Scientist: Which surface of the target does this binder cover? The target is an EthD domain-containing protein from Leotiomycetes, and the binder is an antibody Fv. Residues are numbered sequentially along each chain.

Target sequence: MAPPGLLWVNSKITSPQVSKDSFNKWYNQVHIPDIFASQGIESACRYKSTNPSADHPYLALYHIKDLDFLISAEFQAIPRTSTDYFPGPTHLCFDYAHFTSRIYEHIDTYEPDPVVSAAQRILISLL

Starting binder, heavy-chain and light-chain variable domains: VH: EVQLVESGGGLMRPGGSLKLSCAASGFDFDEYVLSWVRQTPEKRLEWVAYIFWGSTLTYYADTEKGRFTISRDNAKNTLYLQLSSLKIEDTAMYYCVRSDFEQFDIHYWGQGTSVTVSS VL: DIKMTQSPSSMYASLGERVTFTCKASQDRSYGLSWFQQRPGKSPKTLIYRIYKLQDGVPSRFSGSGSGQDYSLTISSLEYEDMGVYFCLQAANPPRTFGGGTKLELK

Structure prediction before any mutation:
């Protein structure tokens, strides 16, 4: 069993045939749900750089249950094509955007005051 | 210029051990998936192993699983393959290759280092 | 495992001729198909990746095509330096598998 970890993915659009809105719709409505369907991740977050000159302005973070998922057939089977969002002939996301990735092993999690948060929810429900 | 230079091959008997090295230059070594691909005397190409840039994730082909160990030293820009319990069918030219993470496209090949296993 | 079949094992062609290599997959592919050239005594060199994308530094006389199970590499006009063995690779599905190669020789 490999440890849990993080998949860090930067991306940029490399073709005028794919708009920012279309790329982000694909990412949010198709790609991330497909990744969740593989059942290898715990959560996903997407971010955009505040730097207008950033070379790869989009960031996705995936919390991975077991890092061996990243070398699995399940990870490799995640769809990379979409006929609705990427032009032919391949409809392949890699033909219209560039992705770079980093992998981190989980060391520790810090959650300030998780007991207070639970107590606050109970208190609110009693009011 | 991307360069991948393998070394450490030789003539071995069955059951022997050998450590291959691949010296890399011309790119940010610790940002790429690195792999070993071998070519048999019959000219068949086979993927042997690969290692992610963090050195925590490795993959081995089923035929050599448990006998070979891939590793990397990012401070020395060097990829390694430890061959153990060598068999005659491990006779091949061993290539170091650089590939991407998402699709495993091979863009650069090393020169190769020869391993011959015979009794 | 996806088997990649290249036939014939050898071809003969004349300088200036159009040459086409074929590679058949045992299952449908949608991407992750590459072509390599190995000149005599040399290591393999990438020509084409993702079915039809030309590797930097490769002459434009090389092109790739195909879909489903059937893929081709074409040399539009054969040159002397094109002699060697040509291999395909499917890398989209583990285990990643190579074709057996086709040797190109001058008539």
């Amino acid at each position: 069993m490999a440890p849990p970890g993080l998949l860090w993915v930067n991306s940029k659009i490399t073709s005028p045939q794919v708009s920012k809105d279309s790329f982000n719709k694909w990412y949010n409505q198709v790609h991330i749900p497909d990744i969740f369907a593989s059942q290898g991740i715990e959560s996903a977050c997407r971010y955009k750089s505040t730097n207008p000159s950033a070379d790869h302005p989009y960031l996705a973070l995936y919390h991975i249950k077991d890092l061996d998922f990243l070398i699995s057939a399940e990870f490799q089977a995640i769809p990379r094509t979409s006929t609705d969002y990427f032009p032919g002939p391949t409809h392949l996301c890699f033909d219209y955007a560039h992705f770079t990735s980093r992998i981190y092993e989980h060391i520790d999690t810090y959650e300030p005051d998780p007991v207070v948060s639970a107590a606050q929810r109970i208190l609110i429900s009693l009011l | 210029e991307v360069q991948l230079v393998e070394s450490g091959g030789g003539l071995m008997r069955p059951g022997g051990s050998l450590k291959l090295s691949c010296a890399a230059s011309g790119f940010d070594f610790d940002e790429y998936v690195l792999s070993w691909v071998r070519q048999t005397p019959e000219k068949r190409l086979e993927w042997v192993a690969y290692i992610f840039w963090g050195s925590t994730l490795t993959y081995y082909a089923d035929t050599e699983k448990g006998r070979f160990t891939i590793s990397r030293d990012n401070a020395k820009n060097t990829l390694y393959l430890q061959l153990s319990s060598l068999k005659i069918e491990d006779t091949a030219m061993y290539y170091c290759v650089r590939s991407d993470f998402e699709q495993f496209d091979i863009h650069y090949w090393g020169q190769g280092t020869s391993v011959t296993v015979s009794s | 495992d996806i088997k990649m079949t290249q036939s014939p094992s050898s071809m003969y062609a004349s300088l200036g001729e159009r040459v086409t290599f074929t590679c058949k997959a045992s299952q449908d592919r949608s991407y992750g198909l590459s072509w390599f050239q190995q000149r005599p005594g040399k290591s393999p060199k990438t020509l084409i990746y993702r079915i039809y994308k030309l590797q930097d530094g490769v002459p434009s006389r090389f092109s790739g095509s195909g879909s489903g199970q059937d893929y081709s590499l074409t040399i539009s006009s054969l040159e002397y330096e094109d002699m060697g063995v040509y291999f395909c690779l499917q890398a989209a599905n583990p285990p990643r598998t190579f074709g057996g190669g086709t040797k190109l020789e001058l008539k």

Colleague: It covers a mostly greasy patch with charged edges. Target helix residues Leu67, Leu70, Ile71 and Phe75 lie beside a strand running from Phe99 to Ile103, with target Arg102 exposed on it. Heavy-chain CDR-H2 sits over this area, with Phe52, Trp53 and Leu57 making the contacts. CDR-H3 reaches target Phe94 and Ser101, while the light chain works around target Arg80, Leu92, Thr90 and Asp95. Every structure and every outcome we discuss is a computed prediction, not a laboratory result, so whether any of these designs really binds is unknown.

Scientist: Take CDR-H2 and CDR-L2 first. Could I trouble you to assess whether heavy-chain leucine 57 to tyrosine, with light-chain tyrosine 52 to serine, turns this into a better or a worse binder?

Colleague: A worse binder, by prediction, so the starting design remains the running best. Leu57 packs on target Leu67, Leu70 and Ile103, and light-chain Tyr52 on target Pro89 and Thr90. Neither replacement is placed reliably in the model, so its new contacts can't be read. Serine is much smaller than tyrosine, which probably costs packing, but the two mutations can't be separated.

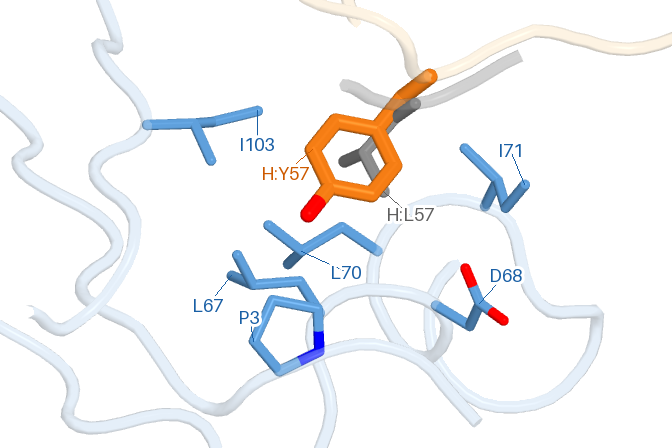
Heavy-chain leucine 57 to tyrosine, with the old side chain in gray, the new one in orange and target residues, including Leu67, Leu70 and Ile103, in blue. Here and below, any dashes link polar atoms that lie close in one sampled model; the description keeps to bonds found in a majority of the models.

Scientist: Is the interaction with the target likely to be reinforced by heavy-chain phenylalanine 104 to leucine in CDR-H3, together with light-chain tyrosine 52 to methionine?

Colleague: No, it is likely left about as it is, and the running best stays. Residue 104 only grazes target Gln76, before and after. Met52 keeps the packing on target Pro89 but loses Thr90, while heavy-chain Leu57 picks up target Ile71. Methionine is still sizeable and nonpolar, which may be why little changes.

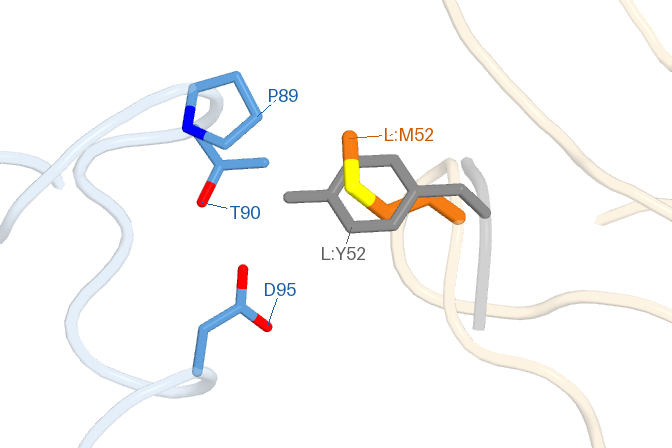
Light-chain tyrosine 52 to methionine, with target Pro89, Thr90 and Asp95.

Scientist: Back to CDR-H2. Would heavy-chain phenylalanine 52 to leucine, paired with tryptophan 53 to glutamine, tighten or loosen the grip on the target?

Colleague: Tighten it, according to the predictions, and both mutations carry forward into a new running best. Leu52 keeps Phe52's contacts with target Ile71 and Ile103 and adds Leu70. Trp53 packs on target Ser101, Arg102 and Ile103; Gln53 keeps only Ile103 but hydrogen-bonds to the backbone of Ser101. A polar side chain that can pair with the strand plausibly helps, though the model also loses a salt bridge between light-chain Lys53 and target Asp95. The pair shares the credit.

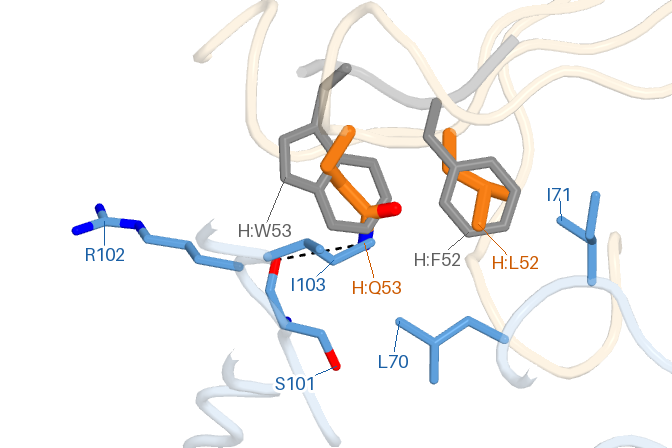
Heavy-chain phenylalanine 52 to leucine and tryptophan 53 to glutamine, with target Leu70, Ile71, Ser101, Arg102 and Ile103.

Scientist: Tell me what heavy-chain tyrosine 50 to glycine plus leucine 57 to phenylalanine, both in CDR-H2, does to affinity for the target.

Colleague: It lowers it a great deal, in the modelled ranking, so the running best stands. Tyr50 only brushes target Ile71 and Gln76, and glycine has no side chain to touch anything. Phe57 keeps target Leu67 but swaps Leu70 and Ile103 for Ala2 and Pro3. The larger aromatic ring is probably a poor replacement for leucine here, but the glycine may share the blame.

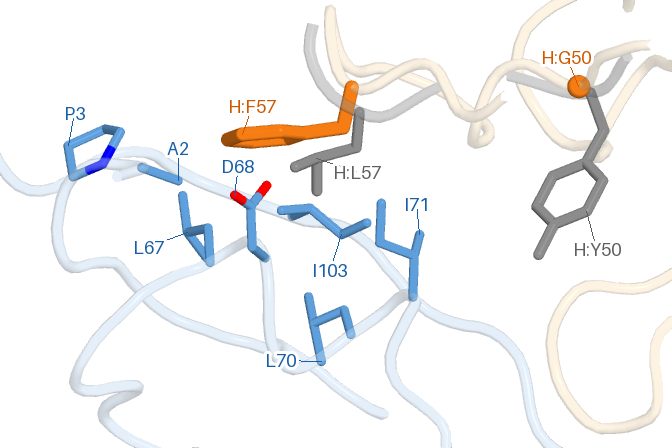
Heavy-chain tyrosine 50 to glycine and leucine 57 to phenylalanine, with target Ala2, Pro3, Leu67, Leu70, Ile71 and Ile103 among the residues drawn.

Scientist: Now CDR-H3. Could I trouble you to assess whether heavy-chain glutamate 102 to glutamine, with glutamine 103 to phenylalanine, makes a better or a worse binder?

Colleague: A worse one, as predicted, and the running best is unchanged. Glu102 packs on target Phe75 and Phe94 and forms a salt bridge with target Arg80. Gln102 is neutral, so that salt bridge goes, and only the Phe94 packing remains. Phe103 keeps Phe94 and adds target Arg80 and Leu92, yet this extra packing doesn't rescue the variant. Losing the negative charge is a likely contributor.

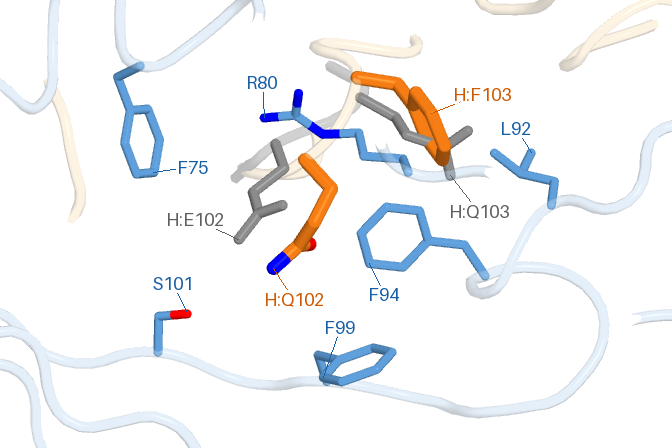
Heavy-chain glutamate 102 to glutamine and glutamine 103 to phenylalanine, with target Phe75, Arg80, Leu92, Phe94, Phe99 and Ser101.

Scientist: Is the interaction likely to be reinforced by heavy-chain glutamate 102 to tyrosine, alongside light-chain isoleucine 51 to leucine in CDR-L2?

Colleague: Likely neither reinforced nor undermined; the variant is predicted to be comparable, and the running best stays. Tyr102 gives up the salt bridge with target Arg80 but holds target Phe75 and Phe94 and adds Phe99. Aromatic packing may offset the lost charge pairing. Light-chain residue 51 matters little to the contacts: isoleucine just grazes target Thr90, and leucine makes no steady contact.

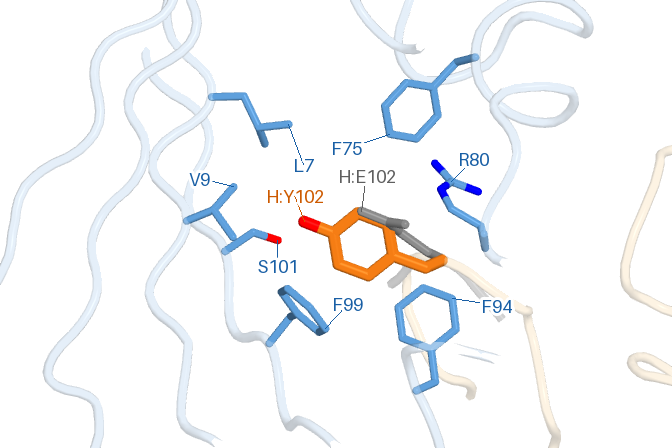
Heavy-chain glutamate 102 to tyrosine, with target Phe75, Arg80, Phe94, Phe99 and Ser101 among the residues drawn.

Scientist: And in the light chain, would tyrosine 31 to lysine in CDR-L1, again with isoleucine 51 to leucine, tighten or loosen the grip?

Colleague: Neither, on the computed ranking, so nothing carries forward. Tyr31 packs on target Arg80 and Leu92; Lys31 keeps Leu92 and trades Arg80 for Thr81 and Thr90. Lysine's long chain can still pack, which may explain the tolerance. Elsewhere, heavy-chain Glu102 moves its packing from target Phe75 to Phe99 and loses its salt bridge with Arg80.

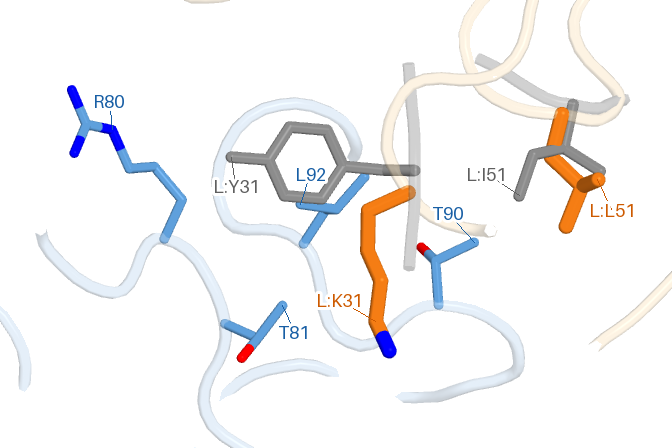
Light-chain tyrosine 31 to lysine and isoleucine 51 to leucine, with target Arg80, Thr81, Thr90 and Leu92.

Scientist: Tell me what heavy-chain glutamate 31 to glutamine in CDR-H1, with leucine 57 to proline in CDR-H2, does to affinity.

Colleague: It leaves it about unchanged, by prediction, and the running best holds. Glu31 has a salt bridge with target Arg102, which neutral Gln31 can't make; it only grazes that arginine. Pro57 keeps target Leu67 and exchanges Leu70 and Ile103 for Ile71. Proline is compact and nonpolar, so it may suit this greasy spot well enough. Since the mutations come together, one could be masking the other.

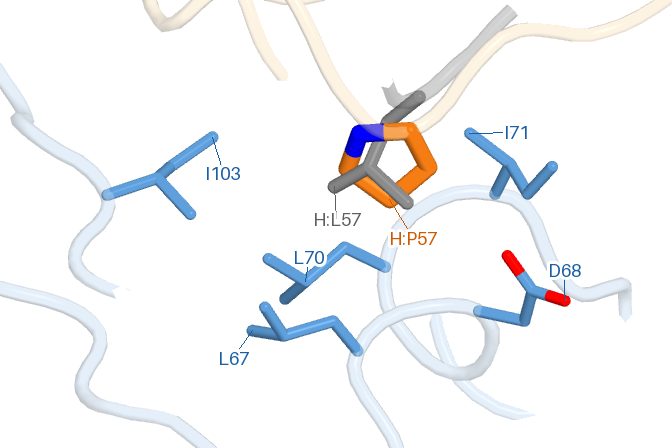
Heavy-chain leucine 57 to proline, with target Leu67, Asp68, Leu70, Ile71 and Ile103.

Scientist: Could I trouble you to assess heavy-chain leucine 57 to phenylalanine with light-chain tyrosine 31 to leucine: a better or a worse binder?

Colleague: A much worse binder, as modelled, so the running best remains. Phe57 packs on target Ala2 and Leu67 but loses Leu70 and Ile103. Leu31 merely grazes target Thr81 and Leu92, where Tyr31 packs on Arg80 and Leu92. Lost packing at both sites is the likely reason, and the variant can't apportion it. Heavy-chain Glu102 regains a hydrogen bond to target Ser101, without rescuing the design.

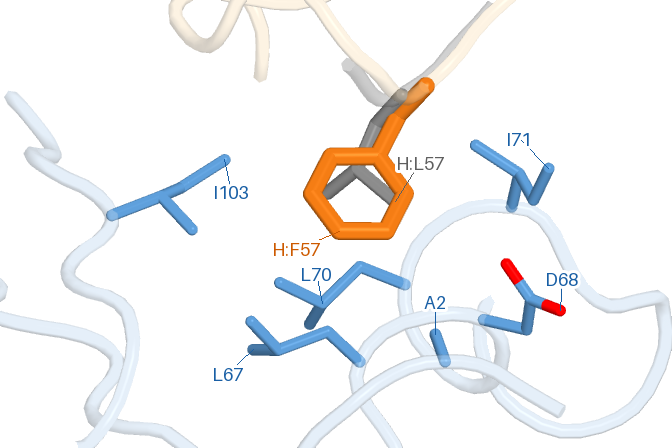
Heavy-chain leucine 57 to phenylalanine, with target Ala2, Leu67, Asp68, Leu70, Ile71 and Ile103.

Scientist: Is the interaction likely to be reinforced by heavy-chain leucine 52 to tryptophan plus leucine 57 to valine, both in CDR-H2?

Colleague: No, it is likely undermined, and badly, so the running best keeps both leucines. Yet Trp52 retains all of Leu52's packing, on target Leu70, Ile71 and Ile103. Val57 keeps target Leu67 and gains Ile71, losing Leu70 and Ile103, and heavy-chain Gln53 lets go of Ile103. The listed contacts don't account for so large a drop; tryptophan's bulk is one possible cause.

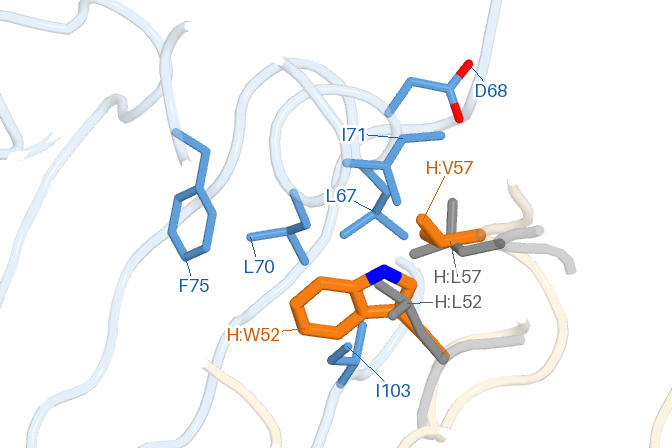
Heavy-chain leucine 52 to tryptophan and leucine 57 to valine, with target Leu67, Leu70, Ile71, Phe75 and Ile103 among the residues drawn.

Scientist: Over to CDR-L3. Would light-chain asparagine 93 to lysine, with proline 94 to asparagine, tighten or loosen the grip?

Colleague: Tighten it, the predictions say, and both mutations join the running best. Locally little changes: Asn93 makes no steady contact and Lys93 just grazes target Gln76, while Asn94 packs on Gln76 as Pro94 does. Further off, heavy-chain Glu102 trades its salt bridge with target Arg80 for a hydrogen bond to Ser101, and heavy-chain Phe101 adds Leu70. Similar shifts appear in the much weaker variant with Phe57 and Leu31, so the contacts don't really explain the gain.

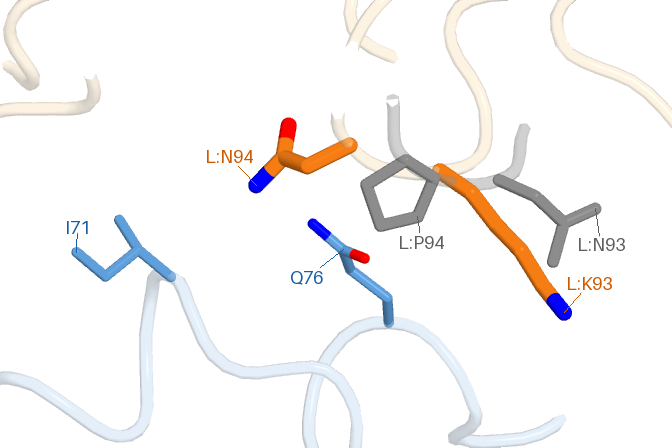
Light-chain asparagine 93 to lysine and proline 94 to asparagine, with target Ile71 and Gln76.

Scientist: Tell me what heavy-chain glutamine 53 to aspartate, with glutamate 102 to proline, does to affinity.

Colleague: It lowers it, by prediction, and neither mutation is kept. Gln53 hydrogen-bonds to target Ser101, including its backbone, and packs on Ile103; Asp53 keeps only the packing. Pro102 loses Glu102's hydrogen bond to Ser101 as well. Heavy-chain Asp28 and Asp30 gain salt bridges with target Arg102, but the losses at Ser101 probably outweigh them.

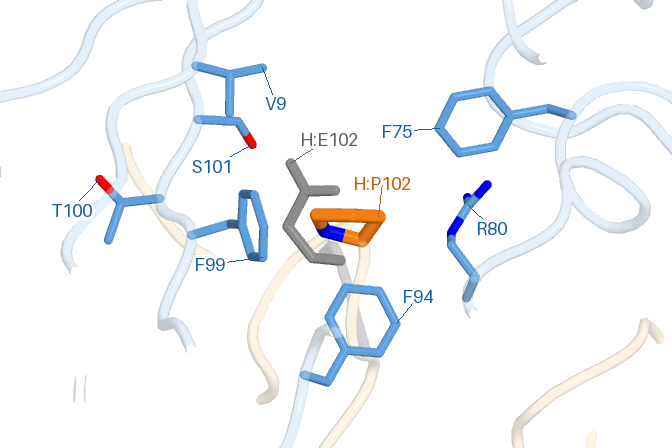
Heavy-chain glutamate 102 to proline, with target Phe75, Arg80, Phe94, Phe99, Thr100 and Ser101 among the residues drawn.

Scientist: Could I trouble you to assess whether heavy-chain glutamine 53 to phenylalanine, with glutamine 103 to phenylalanine, gives a better or a worse binder?

Colleague: A worse binder is expected, so the running best retains both glutamines. Phe53 packs on target Ser101, Arg102 and Ile103, but a nonpolar ring can't replace Gln53's hydrogen bonds to Ser101, a probable cost. Phe103 keeps target Phe94 and adds Leu92. At target Asp95, light-chain Lys53 gains a salt bridge while Arg50 loses one.

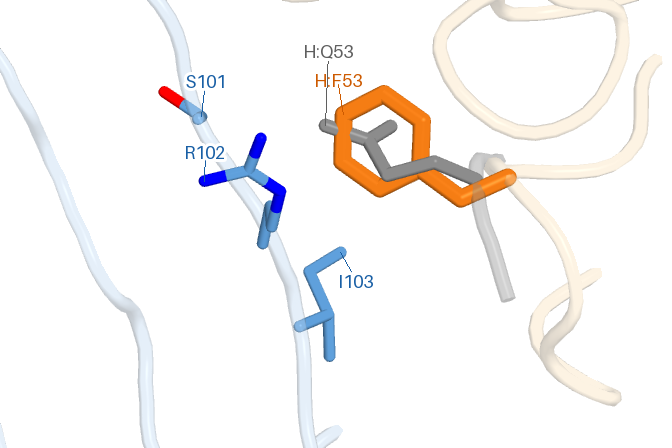
Heavy-chain glutamine 53 to phenylalanine, with target Ser101, Arg102 and Ile103.

Scientist: Is the interaction likely to be reinforced by heavy-chain leucine 57 to phenylalanine with light-chain tyrosine 31 to valine?

Colleague: No, likely undermined by a wide margin, and the running best stays. In this background Leu57 packs on target Leu67 and Leu70; Phe57 keeps Leu67 but swaps Leu70 for Ala2. Tyr31 packs on target Arg80, Leu92 and Phe94, and Val31 reaches only Leu92. Valine's smaller size plausibly explains that shortfall, but the overall loss belongs to the pair.

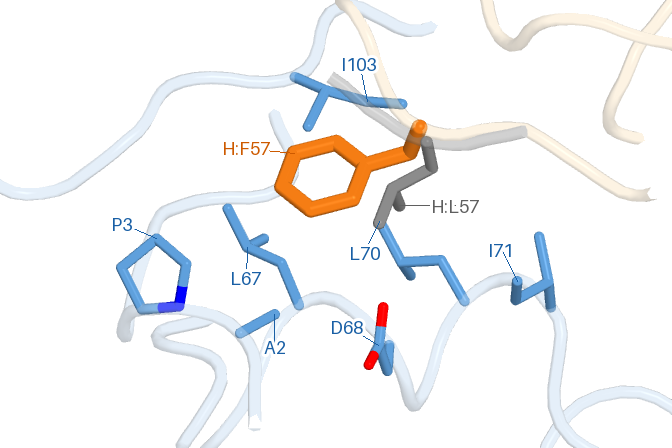
Heavy-chain leucine 57 to phenylalanine, with target Ala2, Pro3, Leu67, Leu70 and Ile71 among the residues drawn.

Scientist: Would heavy-chain leucine 57 to phenylalanine with light-chain tyrosine 52 to arginine tighten or loosen the grip?

Colleague: Loosen it, in the predicted ranking, leaving the running best in place. Phe57 again exchanges target Leu70 for Ala2. Light-chain Tyr52 packs on target Thr90, whereas Arg52 only grazes Pro89 and Thr90. Arginine's charge finds no listed partner here, which may be part of the cost.

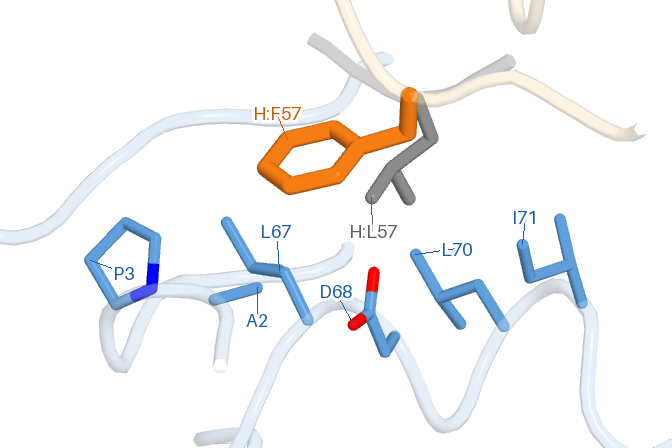
Heavy-chain leucine 57 to phenylalanine, with target Ala2, Pro3, Leu67, Asp68, Leu70 and Ile71.

Scientist: Tell me what heavy-chain threonine 56 to isoleucine, with leucine 57 to valine, does to affinity.

Colleague: It raises it, by prediction, and both mutations enter the running best. Thr56 makes no steady contact, whereas Ile56 packs on target Pro3, Leu67 and Glu105. Val57 keeps Leu67 and trades Leu70 for Ile71, which heavy-chain Tyr59 also reaches. Isoleucine's larger nonpolar side chain probably suits Pro3 and Leu67. The model also gains salt bridges from heavy-chain Asp28 to target Arg102 and from light-chain Lys53 to target Asp95.

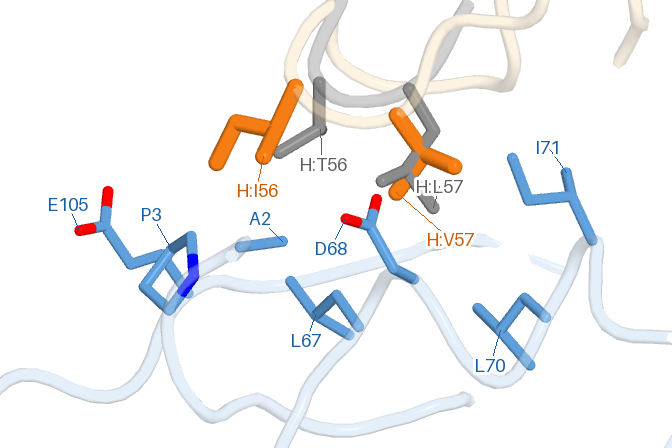
Heavy-chain threonine 56 to isoleucine and leucine 57 to valine, with target Pro3, Leu67, Leu70, Ile71 and Glu105 among the residues drawn.

Scientist: Could I trouble you to assess light-chain glycine 32 to isoleucine in CDR-L1 with alanine 92 to aspartate in CDR-L3: better or worse?

Colleague: Neither; it is predicted to stay comparable, so the running best is unchanged. Gly32 makes no steady contact, while Ile32 packs on target Phe94. Residue 92 grazes target Gln76 either way. Heavy-chain Ile56 loses target Leu67, and Glu102 loses its hydrogen bond to the Ser101 backbone. Those losses may cancel the new nonpolar contact.

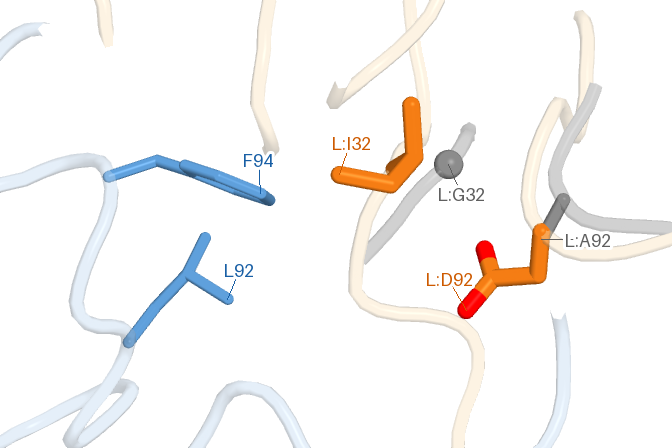
Light-chain glycine 32 to isoleucine and alanine 92 to aspartate, with target Leu92 and Phe94.

Scientist: So which design ends up best, and what does it carry?

Colleague: The variant with Ile56 and Val57 is the overall best, predicted to be far better than the start. It carries heavy-chain Leu52, Gln53, Ile56 and Val57, and light-chain Lys93 and Asn94.

Final binder, heavy-chain and light-chain variable domains: VH: EVQLVESGGGLMRPGGSLKLSCAASGFDFDEYVLSWVRQTPEKRLEWVAYILQGSIVTYYADTEKGRFTISRDNAKNTLYLQLSSLKIEDTAMYYCVRSDFEQFDIHYWGQGTSVTVSS VL: DIKMTQSPSSMYASLGERVTFTCKASQDRSYGLSWFQQRPGKSPKTLIYRIYKLQDGVPSRFSGSGSGQDYSLTISSLEYEDMGVYFCLQAAKNPRTFGGGTKLELK

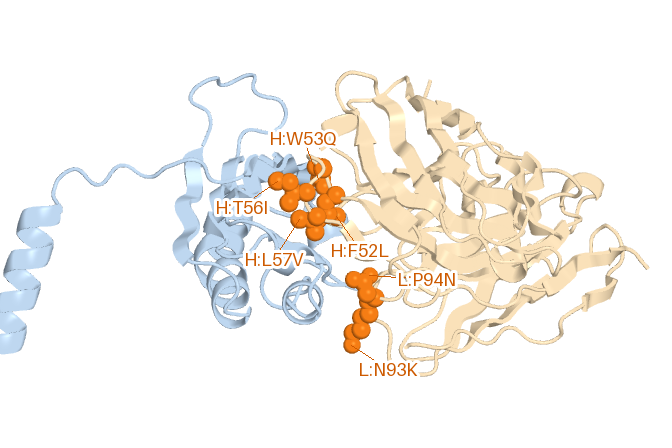
The whole final complex, with the target in pale blue, the binder in pale orange and the side chains that differ from the start as orange spheres.

Scientist: What does this target want from a binder, then?

Colleague: The predictions favor a CDR-H2 with compact, nonpolar side chains over the greasy helix: leucine at heavy-chain 52, isoleucine at 56 and valine at 57. Phenylalanine at 57 is best avoided, since all four variants carrying it lose ground, though always with a partner mutation. Valine there appears in one much worse variant and one better one, so its neighbors matter. Tryptophan at 52 looks risky, on a single paired test.

At heavy-chain 53, the predictions favor glutamine, which can hydrogen-bond to target Ser101; the aspartate and phenylalanine variants both fall back. Acidic residues at heavy-chain 28, 30 and 31 suit target Arg102, although losing the charge at 31 shows no net cost in its one paired test. Glutamate at 102 is a sound choice, and tyrosine seems tolerated. Phenylalanine at 103 sits in two worse variants, never alone.

In the light chain, Arg50 and Lys53 offer positive charge to target Asp95. Tyr31 is worth keeping, though lysine seems tolerated; leucine and valine are tried only beside the unfavorable Phe57. At 52, tyrosine or methionine looks safer than serine or arginine, again from paired mutations. Lys93 and Asn94 are favored together, for reasons the contacts leave open.